# A nanobody against a Pandoraea TonB family protein

Target, a TonB family protein from Pandoraea: MKLDDDKLATVFCQTPKPIYPREWADAGERGVVKILLVVSASEGVVDAKVEKSSGFSRLDAVALASAKTVRCEVKGDASPVQRFAVSMPMTFDFQ

Starting nanobody: QVQLQESGGGLVQPGGSLRLSCAASGTDFSKLNMGWYRQAPGKERELVASIFSNGYTIYAESVEGRFTISRDNVKNTLYLQMNSLKPEDTAMYYCRDITRKSWGQGTQVTVSS

The two are predicted to dock like this:
């Protein structure tokens, strides 16, 4: 028996837009912060933490703060209480 | 049309490790959202981990911290590193192109003493 695609679980999260002041970019603070989110259909984002630091504490802090506001959808055939871990990279680059 | 070929399954003791590979062909792999699913006997197929083209990774909470999904866009290959394996990880593991909704044939992982 093969399940159709609308019965399989999929997790989608909005891409956050963290604050990135020009002063930080001018000071050479850039890189990628990886944030780990825990999500479920019934609770949304239930936990967030820095999984991998950029090497710059204030980039990490704004990345984490931005990630806590992210909305995620769990689509498909997952129990409402089933939890998923989402690793979310956020790139800080002066462009 | 994407063609997917899994490999790397086998018999392993509890606490052991395996690395699954999935070779993809027939499309621009770097733009695909890819995933690993598993199906144990008598159970429904479930998401284990996925990796999106934008770099997001998703894990079932039951495998988080033990399994790592990754991709090599030069080799068009999806990987699943499985550490600290438990008997409950025993299942057929399937590679999936989530974007185009296609499946590989599966590779068996058996965790048993």
């Amino acid at each position: 028996m093969k399940l159709d695609d609308d019965k399989l679980a999929t997790v989608f999260c909005q891409t956050p837009k963290p604050i990135y002041p020009r002063e930080w970019a001018d000071a050479g603070e850039r890189g990628v912060v990886k944030i780990l989110l825990v999500v479920s259909a019934s609770e949304g984002v239930v936990d967030a933490k820095v999984e991998k630091s950029s090497g710059f504490s204030r980039l990490d802090a704004v990345a984490l703060a931005s990630a806590k506001t992210v909305r995620c959808e769990v689509k498909g055939d997952a129990s409402p209480v089933q939890r998923f871990a989402v690793s979310m990279p956020m790139t800080f680059d002066f462009q | 049309q994407v063609q997917l070929q899994e490999s790397g399954g086998g018999l392993v003791q509890p606490g052991g490790s395996l690395r699954l590979s999935c070779a993809a062909s027939g499309t621009d792999f770097s733009k695909l959202n890819m995933g690993w699913y598993r199906q144990a006997p008598g159970k429904e197929r479930e998401l284990v981990a996925s990796i999106f083209s934008n770099g997001y990774t998703i894990y079932a909470e039951s495998v988080e911290g033990r399994f790592t999904i990754s991709r090599d866009n030069v080799k068009n290959t999806l990987y699943l590193q499985m550490n600290s394996l438990k008997p409950e990880d025993t299942a057929m593991y399937y590679c999936r192109d989530i974007t185009r909704k296609s499946w590989g044939q599966g590779t068996q992982v058996t965790v048993s003493s």

The site consists mainly of strands, including target residues Thr10 to Cys13 and Phe84 to Pro89, along with a helix carrying Asp5 and Asp6. The binder's CDR2 pairs backbone to backbone with target Ala85 and Ser87, while its CDR3 reaches target Asp5. Numbering is sequential along each chain and follows no antibody scheme.

All structures and binding effects here are inferred by computation, not observed. Each design mutates the binder and is compared with the template, the best design so far.

## CDR2 and its surroundings

Binder Gly55 grazes target Ser87 and Pro89, and binder Ile58 rests against target Val11, Phe84 and Val86. What is the verdict on G55D with I58V: tighter, looser or the same?

Prediction: Much tighter in the model, and this becomes the template. Val58 keeps all three hydrophobic partners, while Asp55 only brushes target Pro89. Valine may fit the patch better, but neither mutation is tested alone.

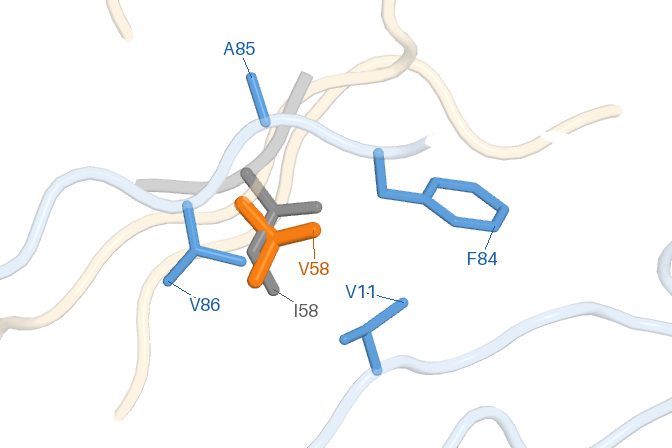
I58V beside target Val11, Phe84, Ala85 and Val86, with the old side chain gray, the new one orange and target residues blue. Dashes in these pictures mark polar contacts in a single prediction; the discussion ignores those that don't recur across predictions.

Binder Tyr56 contacts target Cys13, Val86 and Met88 and hydrogen-bonds to the Cys13 backbone. How does Y56D alter the interaction?

Prediction: The computed interaction is greatly diminished, and no reliable pose emerges. A short, charged side chain probably cannot replace a ring on this nonpolar surface.

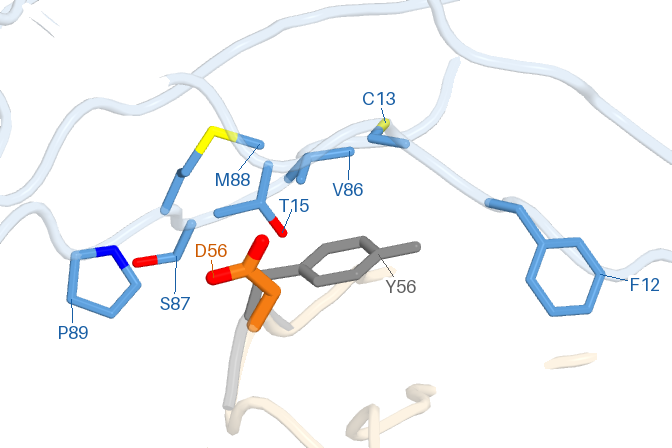
Y56D laid onto the template's pose, near target Cys13, Val86 and Met88.

Binder Asn33, in CDR1, skims target Phe12, and binder Val58 covers target Val11, Phe84 and Val86. Does N33A with V58G gain affinity?

Prediction: No, predicted affinity falls sharply. The binder docks differently, with Ala33 making no consistent contact and Gly58 just reaching target Glu29 and Arg58. Losing valine plausibly removes an anchor, though N33A may contribute.

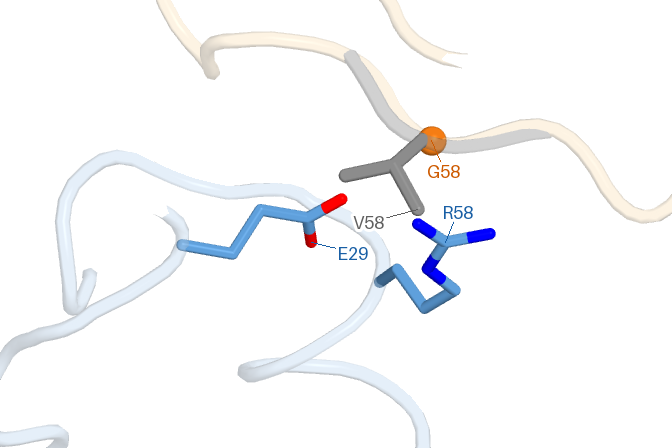
V58G near target Glu29 and Arg58, with the old binder laid onto the new pose.

Binder Tyr59 shares a backbone hydrogen bond with target Ala85, while binder Asn33 lightly touches target Phe12. Does N33M with Y59I weaken or strengthen the grip?

Prediction: It greatly weakens the modelled grip. Met33 settles against target Phe12, and Ile59 keeps the bond while adding packing on target Ala85. These contacts do not explain the loss.

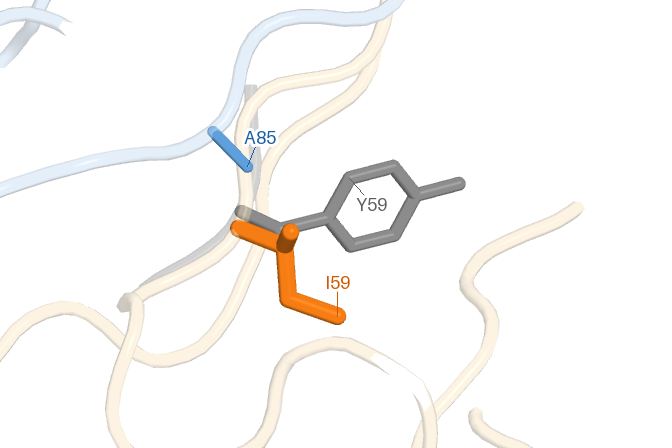
Y59I beside target Ala85.

Binder Val58 sits on target Val11, Phe84 and Val86. Is binding tighter, looser or the same with V58L?

Prediction: Much looser, as computed. Leu58 meets the same residues, but the pose shifts and binder Leu47 loses target Phe84. The longer, differently branched side chain seems to fit only by displacing the binder.

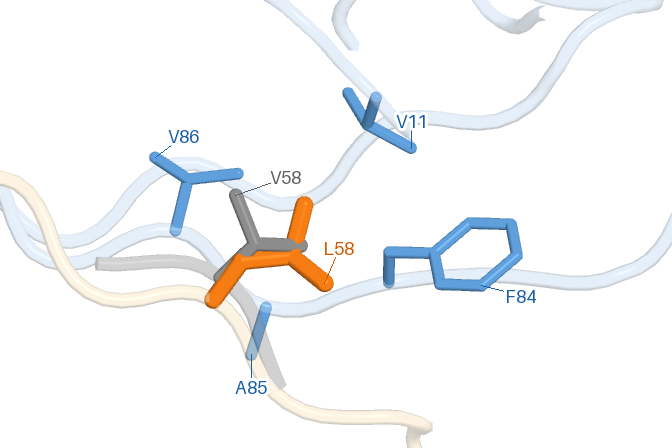
V58L among target Val11, Phe84, Ala85 and Val86.

Binder Tyr56 lies against target Cys13, Val86 and Met88, bonding to the Cys13 backbone. What does Y56W do to the interaction?

Prediction: It leaves the modelled interaction about the same, so tyrosine stays. Trp56 spreads over target Cys13 to Pro16, Met88 and Pro89 but lacks the hydrogen bond. Broader packing may merely offset the lost contacts.

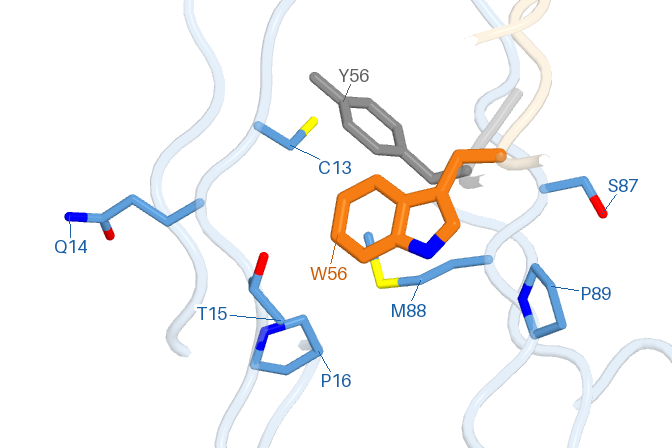
Y56W with target Cys13 to Pro16 and Ser87 to Pro89.

## CDR2 and CDR3

Binder Val58 occupies the target's Val11, Phe84 and Val86 patch, and binder Ile98 grazes target Thr10. Is V58D with I98D a gain in affinity?

Prediction: No, expected affinity drops steeply, and the binder cannot be placed with confidence. Burying a carboxylate in that patch is probably costly, although I98D may also matter.

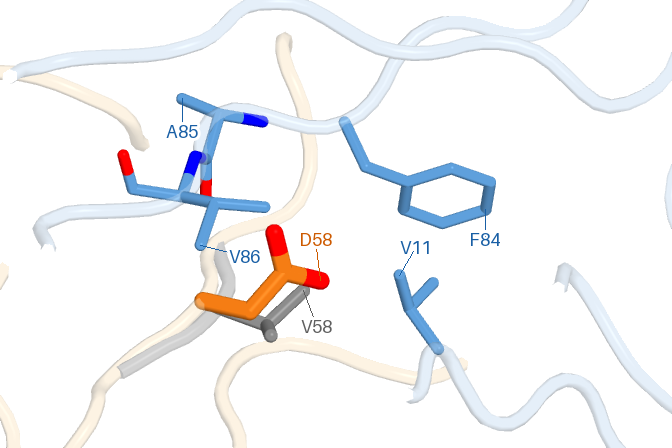
V58D laid onto the template's pose, by target Val11, Phe84 and Val86.

Binder Asn54 hydrogen-bonds to target Thr15. Would N54D strengthen or weaken the grip?

Prediction: It severely weakens the predicted grip, leaving no dependable pose. Aspartate is similar in size, so the likely cause is the added charge or the loss of the amide's hydrogen-bond donor.

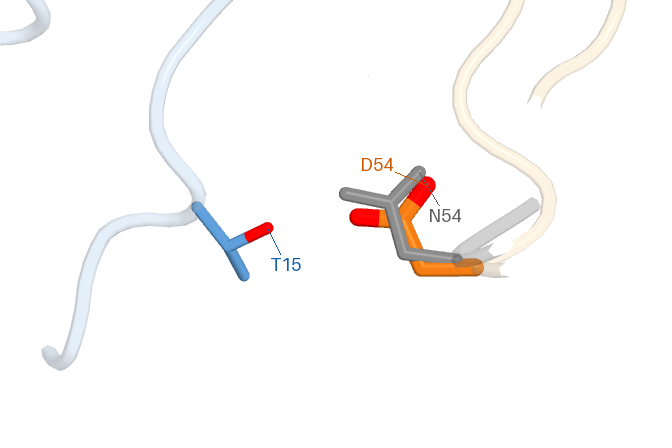
N54D laid onto the template's pose, beside target Thr15.

Binder Val58 contacts target Val11, Phe84 and Val86, while binder Ile98 just reaches target Thr10. What is the verdict on V58F with I98S?

Prediction: Far looser in the model, with no trustworthy pose. Phenylalanine is hydrophobic but probably too bulky here. The effect of I98S cannot be separated out.

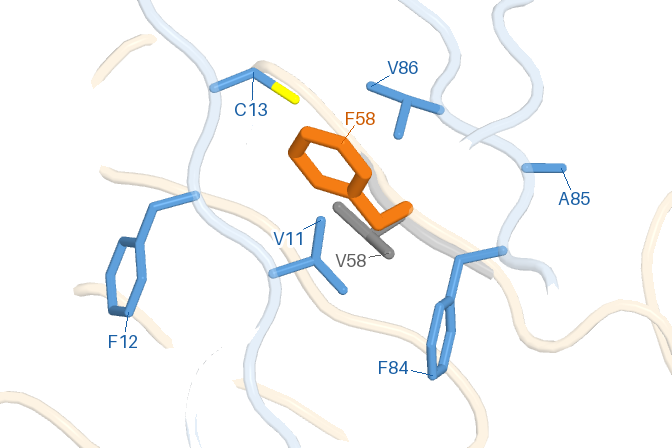
V58F laid onto the template's pose, near target Val11 to Cys13 and Phe84 to Val86.

Binder Arg96 forms a salt bridge with target Asp5, and binder Ile98 skims target Thr10. Does R96D with I98F improve affinity?

Prediction: No, computed affinity is greatly reduced, and the docking becomes uncertain. Charge reversal likely turns attraction to target Asp5 into repulsion, though the larger Phe98 could share the blame.

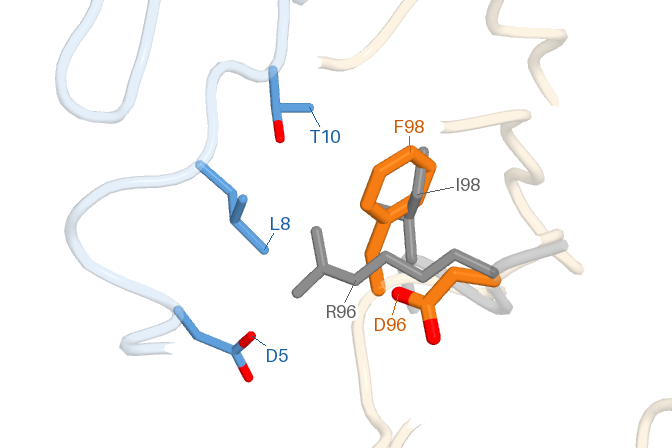
R96D and I98F laid onto the template's pose, near target Asp5, Leu8 and Thr10.

## The paired strand and the helix

Binder Thr57 makes a backbone hydrogen bond with target Ser87. Does T57E weaken or strengthen the grip?

Prediction: It strengthens the modelled grip, and Glu57 enters the template. The same backbone bond persists, so the contacts leave this gain unexplained.

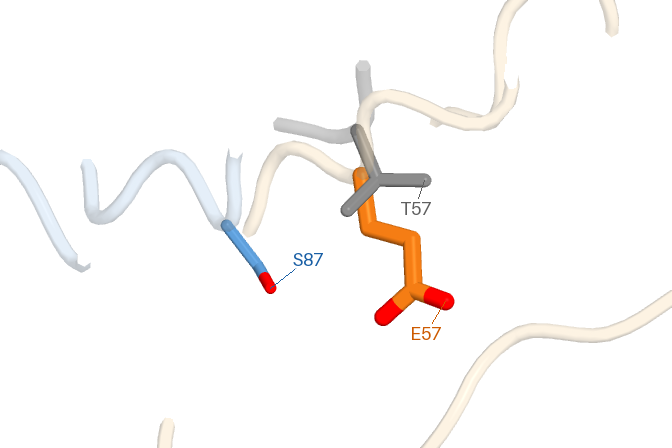
T57E beside target Ser87.

Binder Tyr59 pairs with the backbone of target Ala85, and binder Arg96 bridges to target Asp5. Is binding tighter, looser or the same with Y59L and R96K?

Prediction: About the same, as computed, and the template stands. Both interactions survive, presumably because lysine keeps the charge and leucine the backbone pairing. Binder Leu47 gains contact with target Ala9, while binder Lys101 loses its salt bridge to target Asp6.

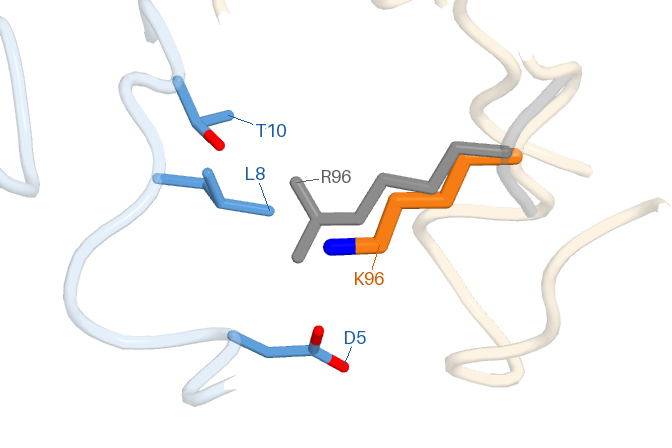
R96K with target Asp5, Leu8 and Thr10.

Binder Glu57 pairs with target Ser87, and binder Val58 rests on target Val11, Phe84 and Val86. How does E57A with V58I alter the interaction?

Prediction: The predicted interaction is greatly diminished. The pose shifts, Ala57 has no stable contact, Ile58 moves onto target Ala85, and binder Arg45 and Trp103 lose target Leu3. Extra bulk at binder position 58 may again be responsible, but E57A could contribute.

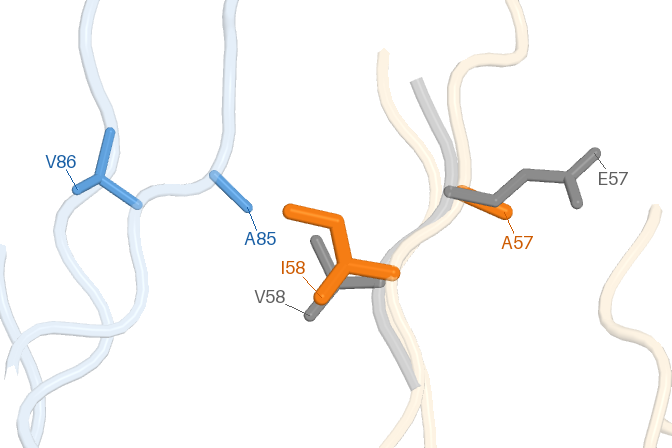
V58I and E57A near target Ala85 and Val86, with the old binder laid onto the new pose.

## The CDR2 turn and its flanks

Binder Phe52 contacts target Phe12, and in this template binder Tyr56 lies on target Met88 and Pro89. Does F52Y with Y56I gain affinity?

Prediction: Yes, expected affinity improves, and both mutations are carried forward. Tyr52 keeps target Phe12 and hydrogen-bonds to the target Val11 backbone. Ile56 contacts target Cys13 and Met88, and binder Asn54 regains its bond to target Thr15. Either the bonds or the altered packing could account for the gain.

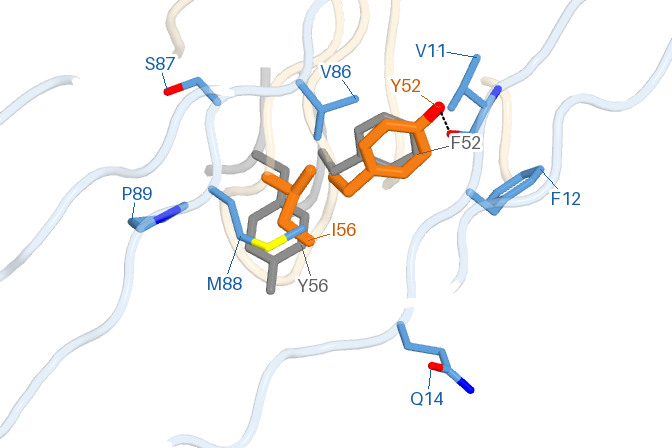
Y56I and F52Y near target Val11, Phe12, Met88 and Pro89.

Binder Asn33 brushes target Phe12, as binder Asp55 does target Ser87 and Pro89. Would N33D with D55E weaken or strengthen the grip?

Prediction: Neither, the computed grip is essentially unchanged, and the pair is not kept. Both contacts remain slight, which probably explains the tolerance.

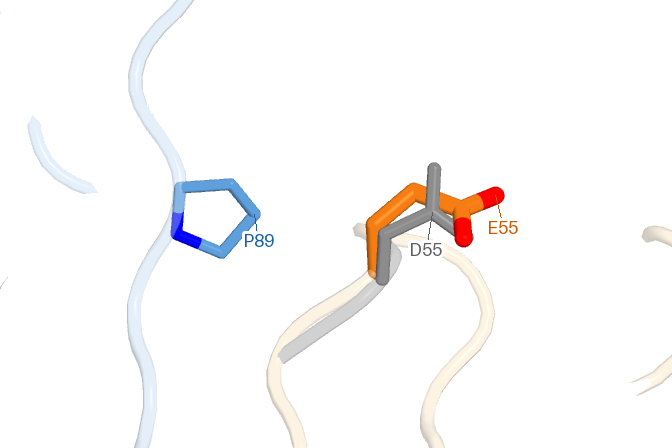
D55E beside target Pro89.

Binder Asp55 makes only glancing contact with target Ser87 and Pro89. What is the verdict on D55S?

Prediction: About the same in the model, so aspartate stays. Ser55 touches the same residues just as lightly, suggesting that negative charge is unnecessary here.

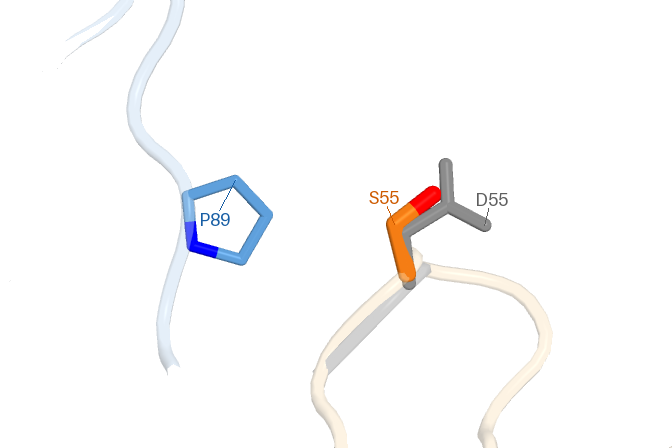
D55S beside target Pro89.

Binder Glu57 and Tyr59 form backbone bonds with target Ser87 and Ala85, respectively. How does E57H with Y59E change the interaction?

Prediction: The modelled interaction is diminished. Both bonds persist, His57 leans on target Ser87, and binder Ala60 and Ile98 gain packing on target Phe84 and Thr10. Binder Glu64 also escapes the like charge of target Glu51. These seemingly helpful changes do not account for the decline.

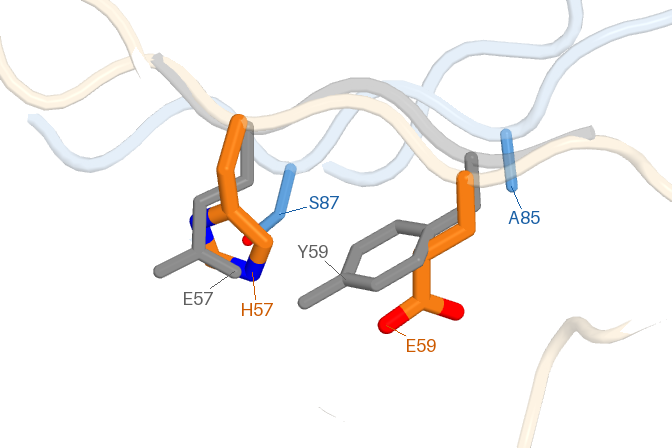
E57H and Y59E with target Ala85 and Ser87.

Binder Tyr52 rests on target Phe12 and bonds to the target Val11 backbone. Is Y52F a gain-of-affinity mutation?

Prediction: No, predicted affinity is about unchanged, and tyrosine stays. Phe52 keeps the packing without the bond, while binder Tyr37 gains a hydrogen bond to target Thr10. The hydroxyl appears dispensable, pointing to Y56I as the likelier source of the earlier gain.

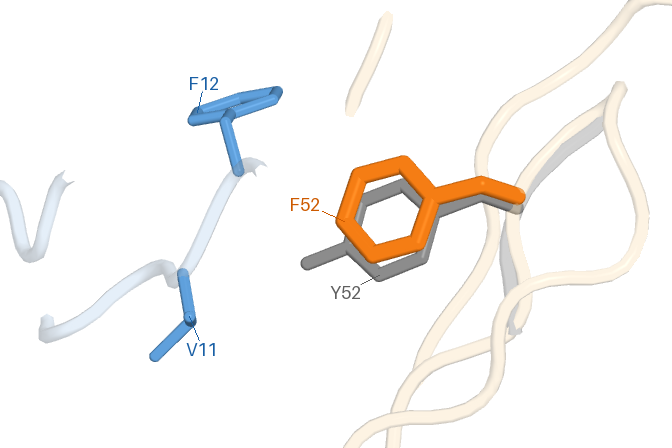
Y52F beside target Val11 and Phe12.

## The whole interface

The best design carries F52Y, G55D, Y56I, T57E and I58V. It has a confidently modelled interface and is predicted to bind far better than the starting nanobody.

Final sequence: QVQLQESGGGLVQPGGSLRLSCAASGTDFSKLNMGWYRQAPGKERELVASIYSNDIEVYAESVEGRFTISRDNVKNTLYLQMNSLKPEDTAMYYCRDITRKSWGQGTQVTVSS

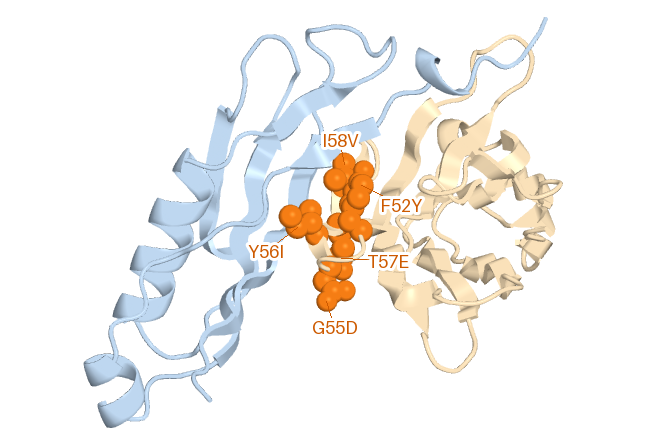
The final complex, with the target pale blue, the binder pale orange and side chains that differ from the start as orange spheres.

The predictions favor a CDR2 that pairs through the backbone of positions 57 and 59 with target Ser87 and Ala85, placing a compact Val58 on target Val11, Phe84 and Val86. Glutamate is preferred at binder position 57, for unclear reasons. They also favor binder Asn54 facing target Thr15, and a hydrophobic side chain at binder position 56, apparently best as isoleucine, against target Cys13 and Met88.

Either phenylalanine or tyrosine at binder position 52 can cover target Phe12, and either arginine or lysine at binder position 96 can meet target Asp5. Binder position 55 accepts aspartate, glutamate or serine. Binder Tyr37, Leu47, Lys101 and Trp103 add contacts in the model but are untested by mutation.

The predictions argue against aspartate at binder positions 54 and 56, and leucine at 58. Evidence from paired mutations also discourages glycine, aspartate, isoleucine or phenylalanine at 58, and charge reversal at 96. Overall, they favor side chains that preserve the strand pairing and the pose over those that simply add contacts.